Mutating a minibinder against a haloarchaeal Orc1/Cdc6 protein

The target is an Orc1/Cdc6 family replication initiation protein from Haloferacales, possibly a single domain of it: MSGRPPHVKHILRALALLTEQTDRQQFRTAELYDMYTNIADEVDTAPLSYDRVQRLLKEQAFLSVTESEHTGSGHKEGSYRVHRLLGSPEIVTKGLNR

The starting binder has 71 residues: DEEIIKRQKRLFVRLRRKAEGHRSSTTRELLDVFLDIAEYFIENPESFNRSQMRELLRFLERLMDRLDEEQ

A model of the two together, with the target as the first chain:
Amino acid sequence: MSGRPPHVKHILRALALLTEQTDRQQFRTAELYDMYTNIADEVDTAPLSYDRVQRLLKEQAFLSVTESEHTGSGHKEGSYRVHRLLGSPEIVTKGLNR
Amino acid sequence: DEEIIKRQKRLFVRLRRKAEGHRSSTTRELLDVFLDIAEYFIENPESFNRSQMRELLRFLERLMDRLDEEQ
Repeated sequence: MSGRPPHVKHILRALALLTEQTDRQQFRTAELYDMYTNIADEVDTAPLSYDRVQRLLKEQAFLSVTESEHTGSGHKEGSYRVHRLLGSPEIVTKGLNR
Repeated sequence: DEEIIKRQKRLFVRLRRKAEGHRSSTTRELLDVFLDIAEYFIENPESFNRSQMRELLRFLERLMDRLDEEQ
């Protein structure tokens, strides 16, 4: 049995921290992943792959906890997703840090 | 406000039941995390202002709407 919290909590914490620490509300997957890996490292947890985190973000957007938008122009290399938390980061941070 | 908390509790109970019955293990895990966050707020209402309590209610309502749409 793992004694680690679910990686979903680390992803949500990463979004909340990015939102609190910047004046922005939308973040690229790479920005979110970088913060998520820092959090995973702080709790001695091997991070999930970039692709796995992207799949979890799609499910979170489906449940309307986050909003994800596909942006950029038509080339695959110029196209990317941005993510934002649909709620105040304070609620997420306080709920996760209990 | 007591009415907001009562609505939150009703939605919370319904959402826990839907999560337990959901076929997707990924969705169950996500719902459990979100509901653990909500449970903390429901159990500690004096720690939060009215705007945060309303935000939690809207969040629970959005979750319920999405799960109902999957039918």

The site spans several target helices and neighboring loops. Target Val8, Leu12, Leu63, Val65, Ile91 and Leu96 offer nonpolar surface, with charged residues such as Lys9, Glu59, Glu90 and Lys94 around them. The binder presents its second and third helices to this surface.

All structures and outcomes here are computed, with a model's score of the interface standing in for a binding measurement. Each step mutates the best design so far, called the parent.

Step 1 makes K6R, F34M, Y40F and Q52E. Binder Lys6 has no lasting target contact. On the target, Phe34 touches Leu12, Leu63 and Val65; Tyr40 touches Lys94, Gly95 and Arg98; and Gln52 hydrogen-bonds to Glu90 beside Ile91. Predicted affinity is essentially unchanged, and the parent stays. Met34 and Phe40 retain some of the packing, while Glu52 pairs with target Lys94 but sits near the like-charged Glu90, effects that may cancel.

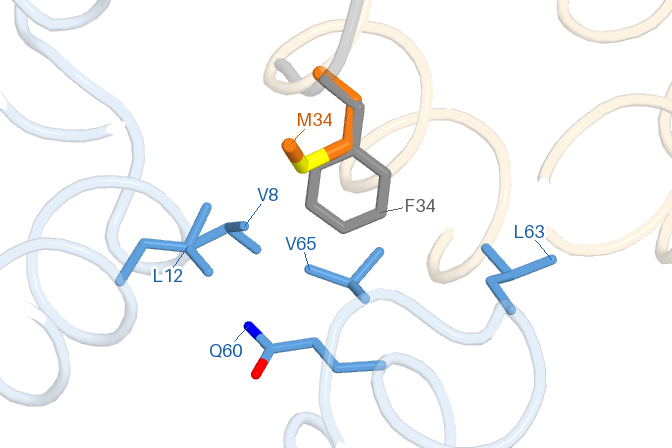
F34M near target Leu12, Leu63 and Val65, with the old side chain gray, the new one orange and target residues blue. The close-ups each come from a single predicted structure, whose polar contacts are dashed; some don't hold up in repeat predictions, and the text doesn't count them.

Step 2 makes E29D, S47E and F59W. Binder Glu29 has no stable contact, Ser47 grazes target Lys94, and Phe59 rests on target Val65. The calculation favors this variant, which becomes the parent. Trp59 spreads across target Leu85, Leu86, Gly87, Ile91 and Val92, and Glu47 makes a backbone hydrogen bond with target Lys94. The larger ring plausibly fills nonpolar space better, though its contribution is not isolated.

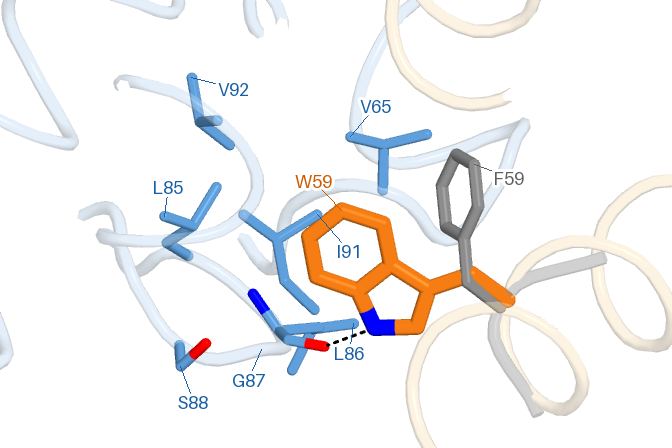
F59W among target Val65, Leu85, Leu86, Ile91 and Val92.

Step 3 makes L30S and I37H. Binder Leu30 lies against target Val8, Glu59, Gln60 and Leu63, and Ile37 against target Ile91, Gly95 and Leu96. Predicted affinity falls sharply, and both mutations are dropped. The model cannot place this binder reliably, probably because polar groups replace side chains that covered greasy surface.

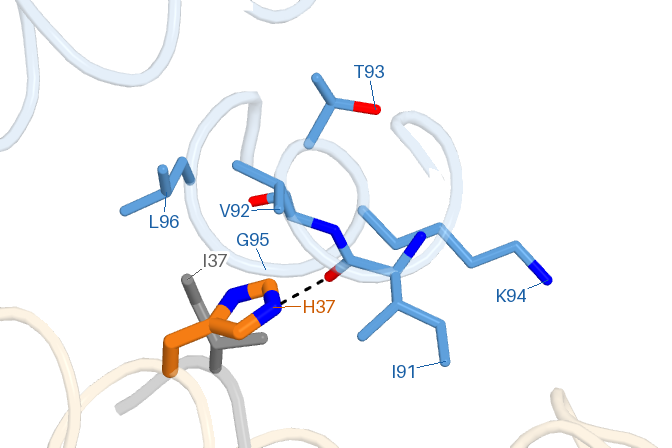
I37H beside target Ile91, Gly95 and Leu96.

Step 4 makes Q52K alone. In this parent, binder Gln52 only brushes target Glu90 and Ile91. Predicted affinity increases, and the mutation is kept. Lys52 settles against both residues. Its long carbon chain and a charge opposite to that of Glu90 may both help, although no salt bridge appears.

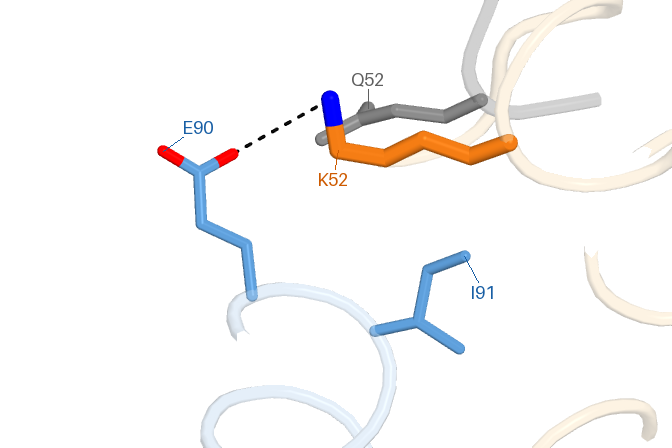
Q52K next to target Glu90 and Ile91.

Step 5 makes F34K and R66Q. Binder Phe34 contacts target Leu12 and Val65, while Arg66 touches target Gln60 and hydrogen-bonds to Ser64. The variant is far inferior by the score and is discarded. No dependable binding geometry emerges. Burying a lysine charge against nonpolar residues is a likely cost, and the shorter Gln66 may add to it.

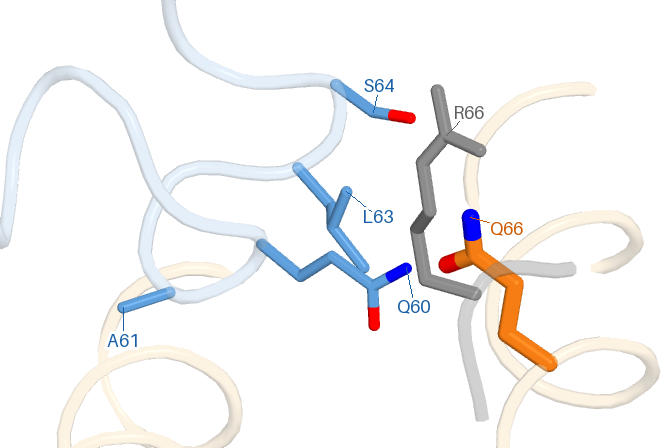
R66Q near target Gln60, Leu63 and Ser64.

Step 6 makes T26D. Binder Thr26 leans on target Glu59 and hydrogen-bonds to it. Predicted affinity holds level, so the parent stands. Asp26 instead forms a salt bridge with target Arg52 and touches target Leu56, apparently trading one polar interaction for another of similar worth.

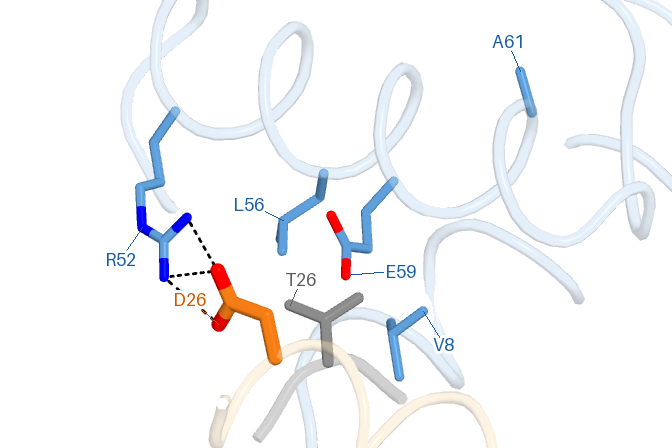
T26D with target Arg52, Leu56 and Glu59.

Step 7 makes L30V and F48L. Binder Leu30 now touches target Val8, Leu12, Ala61 and Phe62, and Phe48 has no persistent partner. Predicted affinity rises, and both mutations carry forward. Val30 meets target Val8, Glu59, Gln60 and Leu63, while Leu48 reaches target Glu90 and Ile91. Smaller side chains that remain nonpolar may let the binder seat more closely, but either mutation could be responsible.

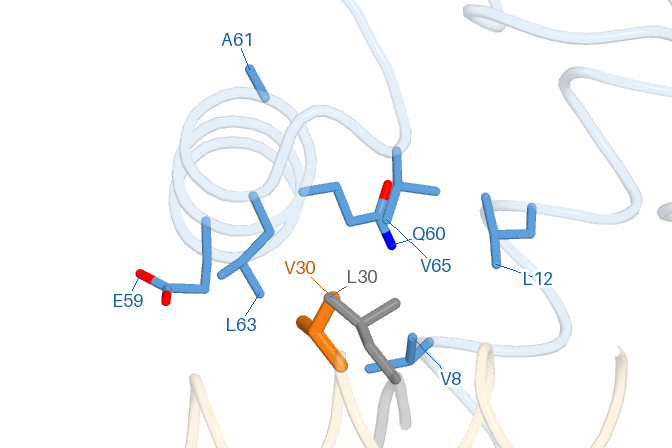
L30V among target Val8, Leu12, Glu59, Gln60 and Leu63.

Step 8 makes T26D and R66K. Binder Thr26 rests on target Glu59, and Arg66 lies on target Leu63 with a hydrogen bond to Ser64. The calculation has no real preference, and neither mutation is kept. Asp26 again finds target Arg52. Lys66 stays on target Leu63 without the hydrogen bond, which suggests that this bond is dispensable or its loss is offset.

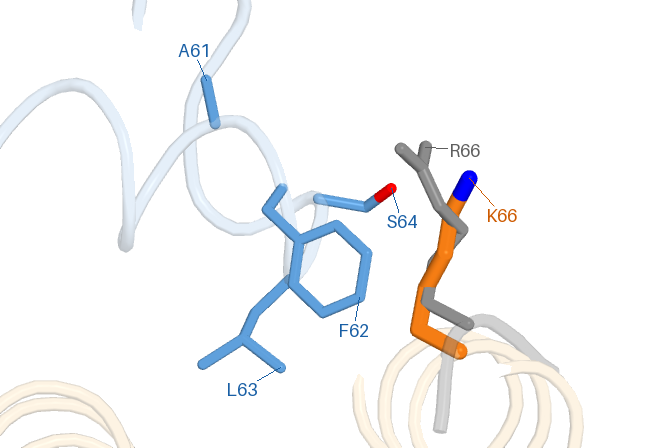
R66K beside target Phe62, Leu63 and Ser64.

Step 9 makes S25P. Binder Ser25, at the start of the second helix, has no regular contact with the target. Predicted affinity decreases greatly, and the parent stays. Pro25 makes no lasting contact either, yet the binder shifts on the target. Proline restricts the backbone and might redirect the helix in this setting, but the contacts do not explain the loss.

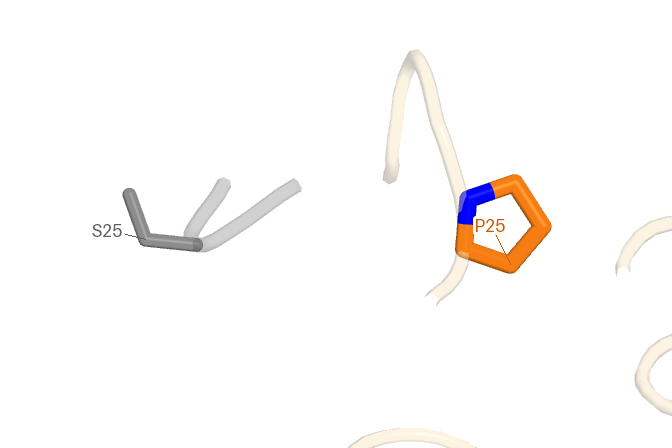
S25P with the two binders superimposed and no target residue close enough to draw.

Step 10 makes T27I, V30A, F41M and L56R. Binder Thr27 hydrogen-bonds to target Glu59, and Val30 covers the patch around target Val8 and Leu63. Binder Phe41 and Leu56 both touch target Ile91, with Phe41 extending to Lys94 and Gly95. The set is strongly disfavored by the calculation and is dropped. The binder's placement becomes uncertain. Lost hydrogen bonding, thinner packing and a charge beside target Ile91 could each contribute.

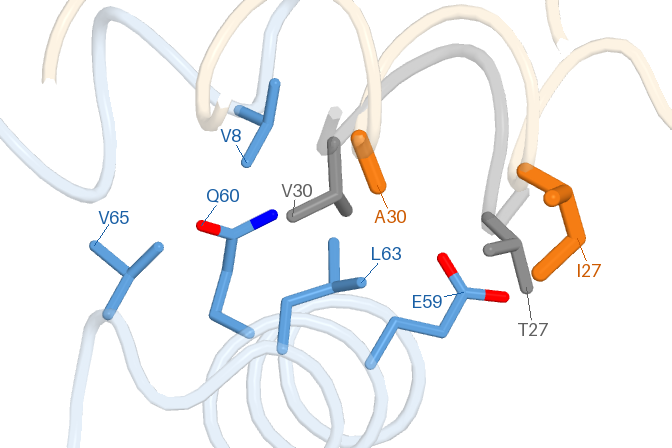
V30A and T27I facing target Val8, Glu59, Gln60 and Leu63.

Step 11 makes D32E, K52S, W59I and R66K. Binder Asp32 skims target Arg4, Lys52 touches target Ser88, and Arg66 contacts target Leu63 and Ser64. Binder Trp59 hydrogen-bonds to the target Ser64 backbone and covers Val65, Leu86, Gly87 and Ile91. The variant is inferior by the score and is set aside. Glu32 has no steady partner, Lys66 lies along target residues 62 to 64, and Ser52 and Ile59 make only glancing contacts. Losing the tryptophan's breadth and hydrogen bond is a plausible cause.

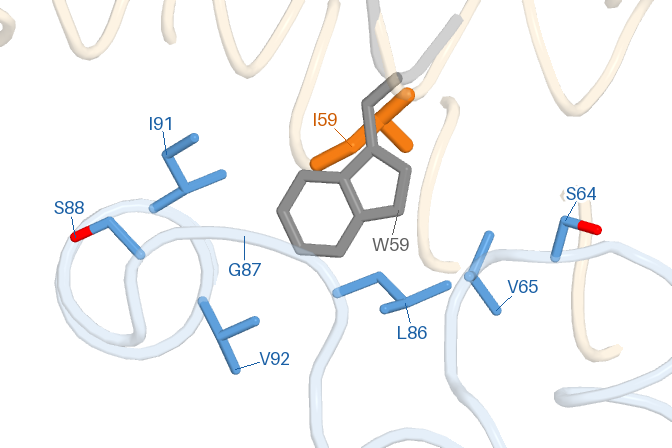
W59I among target Ser64, Val65, Leu86 and Ile91.

Step 12 makes S25P and D36E. Neither binder Ser25 nor Asp36 engages the target consistently. Predicted affinity falls steeply, and the pair is discarded. The model finds no trustworthy arrangement. Since S25P alone does comparable harm to this parent, the result says little about Glu36.

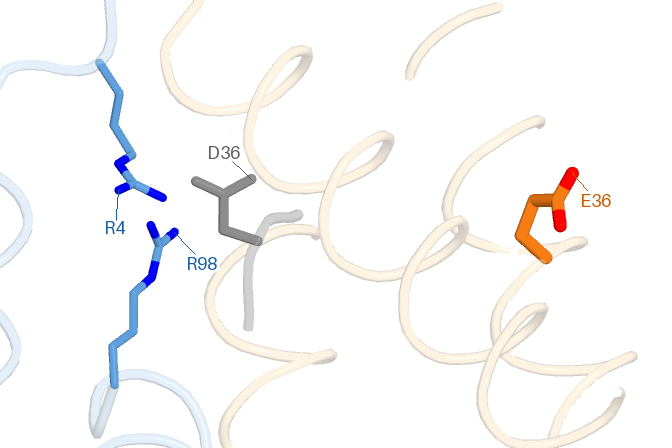
D36E in an overlay of variant and parent, with target Arg4 and Arg98.

Step 13 makes D32N, L48I and E55T. Binder Asp32 grazes target Arg4, and Leu48 touches target Glu90 and Ile91. Binder Glu55 hydrogen-bonds to the backbone and side chain of target Ser88 and lies against Gly87 and Ile91. The calculation heavily disfavors the variant, leaving the parent in place. Asn32 changes little, Ile48 loses its hold, and Thr55 keeps some packing but no hydrogen bonds. Threonine probably lacks the reach to replace glutamate here.

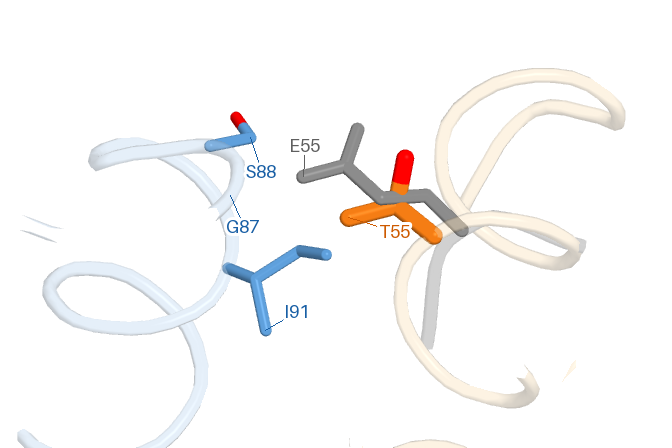
E55T near target Gly87, Ser88 and Ile91.

Step 14 makes S24D, D36E, A38L and L67V. Binder Ser24, Asp36 and Ala38 have no stable target contacts, while binder Leu67 touches target Leu63. The variant is superior by the score and becomes the parent. Glu36 forms a salt bridge with target Lys9 and lies against Leu96, so its extra methylene is a likely source of the gain. The others offer no obvious benefit: Asp24 approaches the like-charged target Glu59, Leu38 stays off the interface, and Val67 only brushes target Leu63.

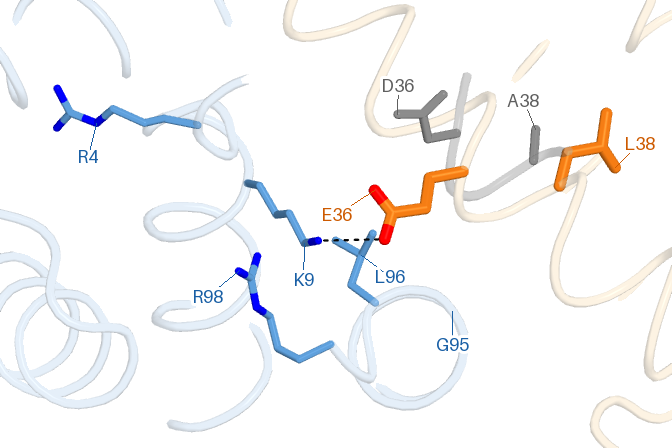
D36E and A38L, with target Arg4, Lys9, Gly95 and Leu96.

Step 15 makes L56R, W59Q and V67Y. Binder Leu56 touches target Ile91, Trp59 spans the surface from target Val65 to Val92, and Val67 grazes target Leu63. Predicted affinity decreases drastically, and none is kept. The complex cannot be modelled with confidence, probably because arginine and glutamine make poor covers for the nonpolar area around target Ile91.

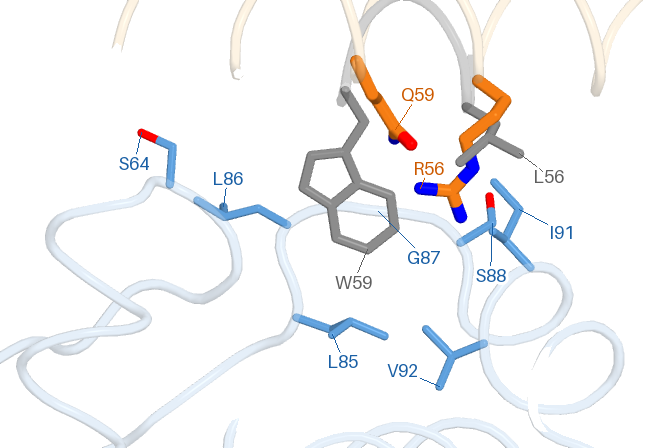
W59Q and L56R in an overlay of variant and parent, with target Leu85, Leu86, Ile91 and Val92.

Step 16 makes S25P, T26D and T27R. Binder Ser25 has no steady partner, Thr26 touches target Leu56 and Glu59, and Thr27 hydrogen-bonds to that same Glu59. Predicted affinity rises, and all three carry forward. Pro25 grazes target Arg4, Asp26 forms salt bridges with target Arg4 and Arg52, and Arg27 pairs with target Glu59 while lying along Phe62 and Leu63. Earlier, S25P was harmful and T26D neutral, so Arg27 or the changed parent probably alters what they contribute.

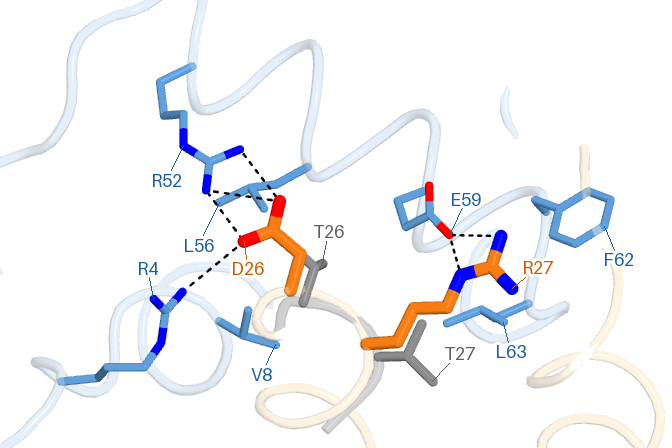
T26D and T27R with target Arg4, Arg52, Glu59, Phe62 and Leu63.

Step 17 makes E36D, L48W and E69K. Binder Glu36 pairs with target Lys9 beside Leu96, Leu48 touches target Glu90 and Ile91, and Glu69 rests on target Phe62. The variant is far inferior by the score, so the parent remains. Asp36 turns to target Arg4 and Arg98, while binder Asp29 loses its own salt bridge to Arg4. Trp48 keeps only target Ile91, and Lys69 disengages. The result fits a preference for glutamate at 36 without proving it.

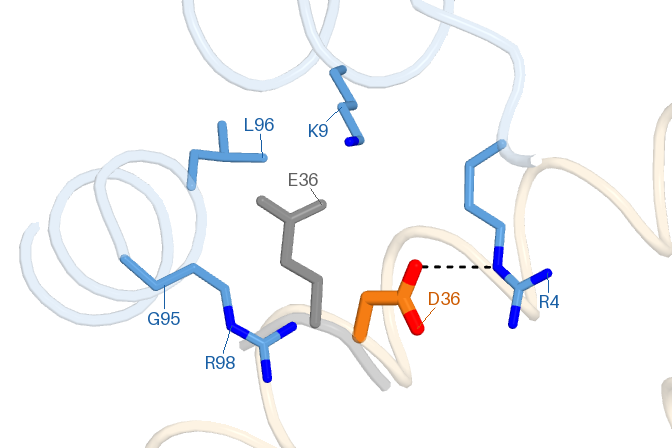
E36D with target Arg4, Lys9, Leu96 and Arg98.

Step 18 makes E55M, W59F and V67I. Binder Glu55 hydrogen-bonds to target Ser88, Trp59 bonds to the target Ser64 backbone and covers the area around Ile91, and Val67 touches target Leu63. Predicted affinity falls a long way, and the mutations are dropped. The binder moves, bringing Met55 and Phe59 toward target His83, and Ile67 makes only slight contact. Neither methionine nor phenylalanine can make the former hydrogen bonds, which may have held the helix in register.

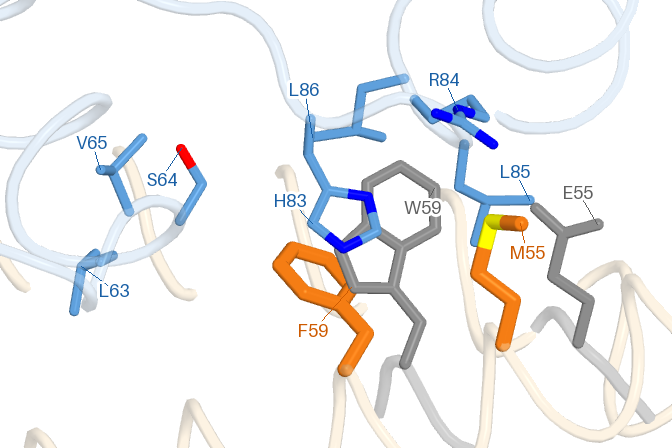
W59F and E55M with target Ser64, His83, Arg84, Leu85 and Leu86.

The best design comes from step 16. It is far superior to the start by the score, and its interface is predicted with confidence: DEEIIKRQKRLFVRLRRKAEGHRDPDRRDVLDVFLEILEYFIENPEELNRSKMRELLRWLERLMDRVDEEQ

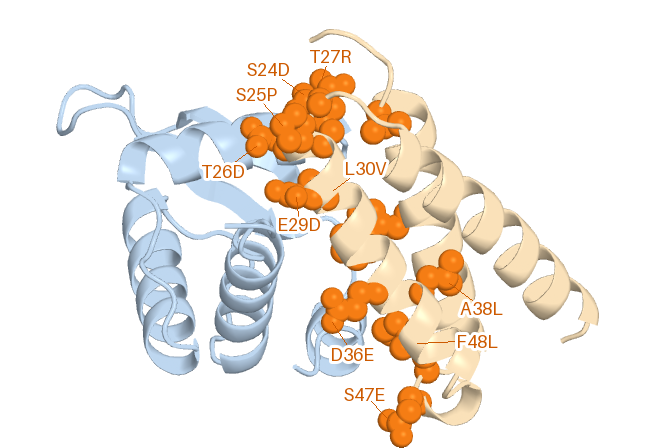
The whole final complex, with the target pale blue, the binder pale orange and side chains that differ from the start as orange spheres.

The predictions favor a nonpolar center on the binder. Tryptophan at 59 covers target Val65, Leu85 to Gly87, Ile91 and Val92 and donates a hydrogen bond to the Ser64 backbone. Binder Leu48, Leu56 and Phe41 surround target Ile91, and Ile37 covers target Gly95 and Leu96. Binder Val30, Val33 and Phe34 meet target Leu63, Val8 and Val65, respectively.

Around that center, the predictions favor polar side chains with matching charge and enough reach: binder Asp26 for target Arg4 and Arg52, Arg27 for target Glu59, Glu36 for target Lys9, and Glu55 for target Ser88. Lysine is preferred to glutamine at binder position 52, the only gain traced to a single mutation.

The calculations discourage polar or charged residues at binder positions 30, 34, 37 and 56, smaller residues at 59, and giving up the hydrogen bonds at 55, though these lessons all come from combined mutations. Proline at 25 is disfavored alone and appears in a favored design only alongside other changes. A new salt bridge that merely replaces an existing contact may bring no predicted gain.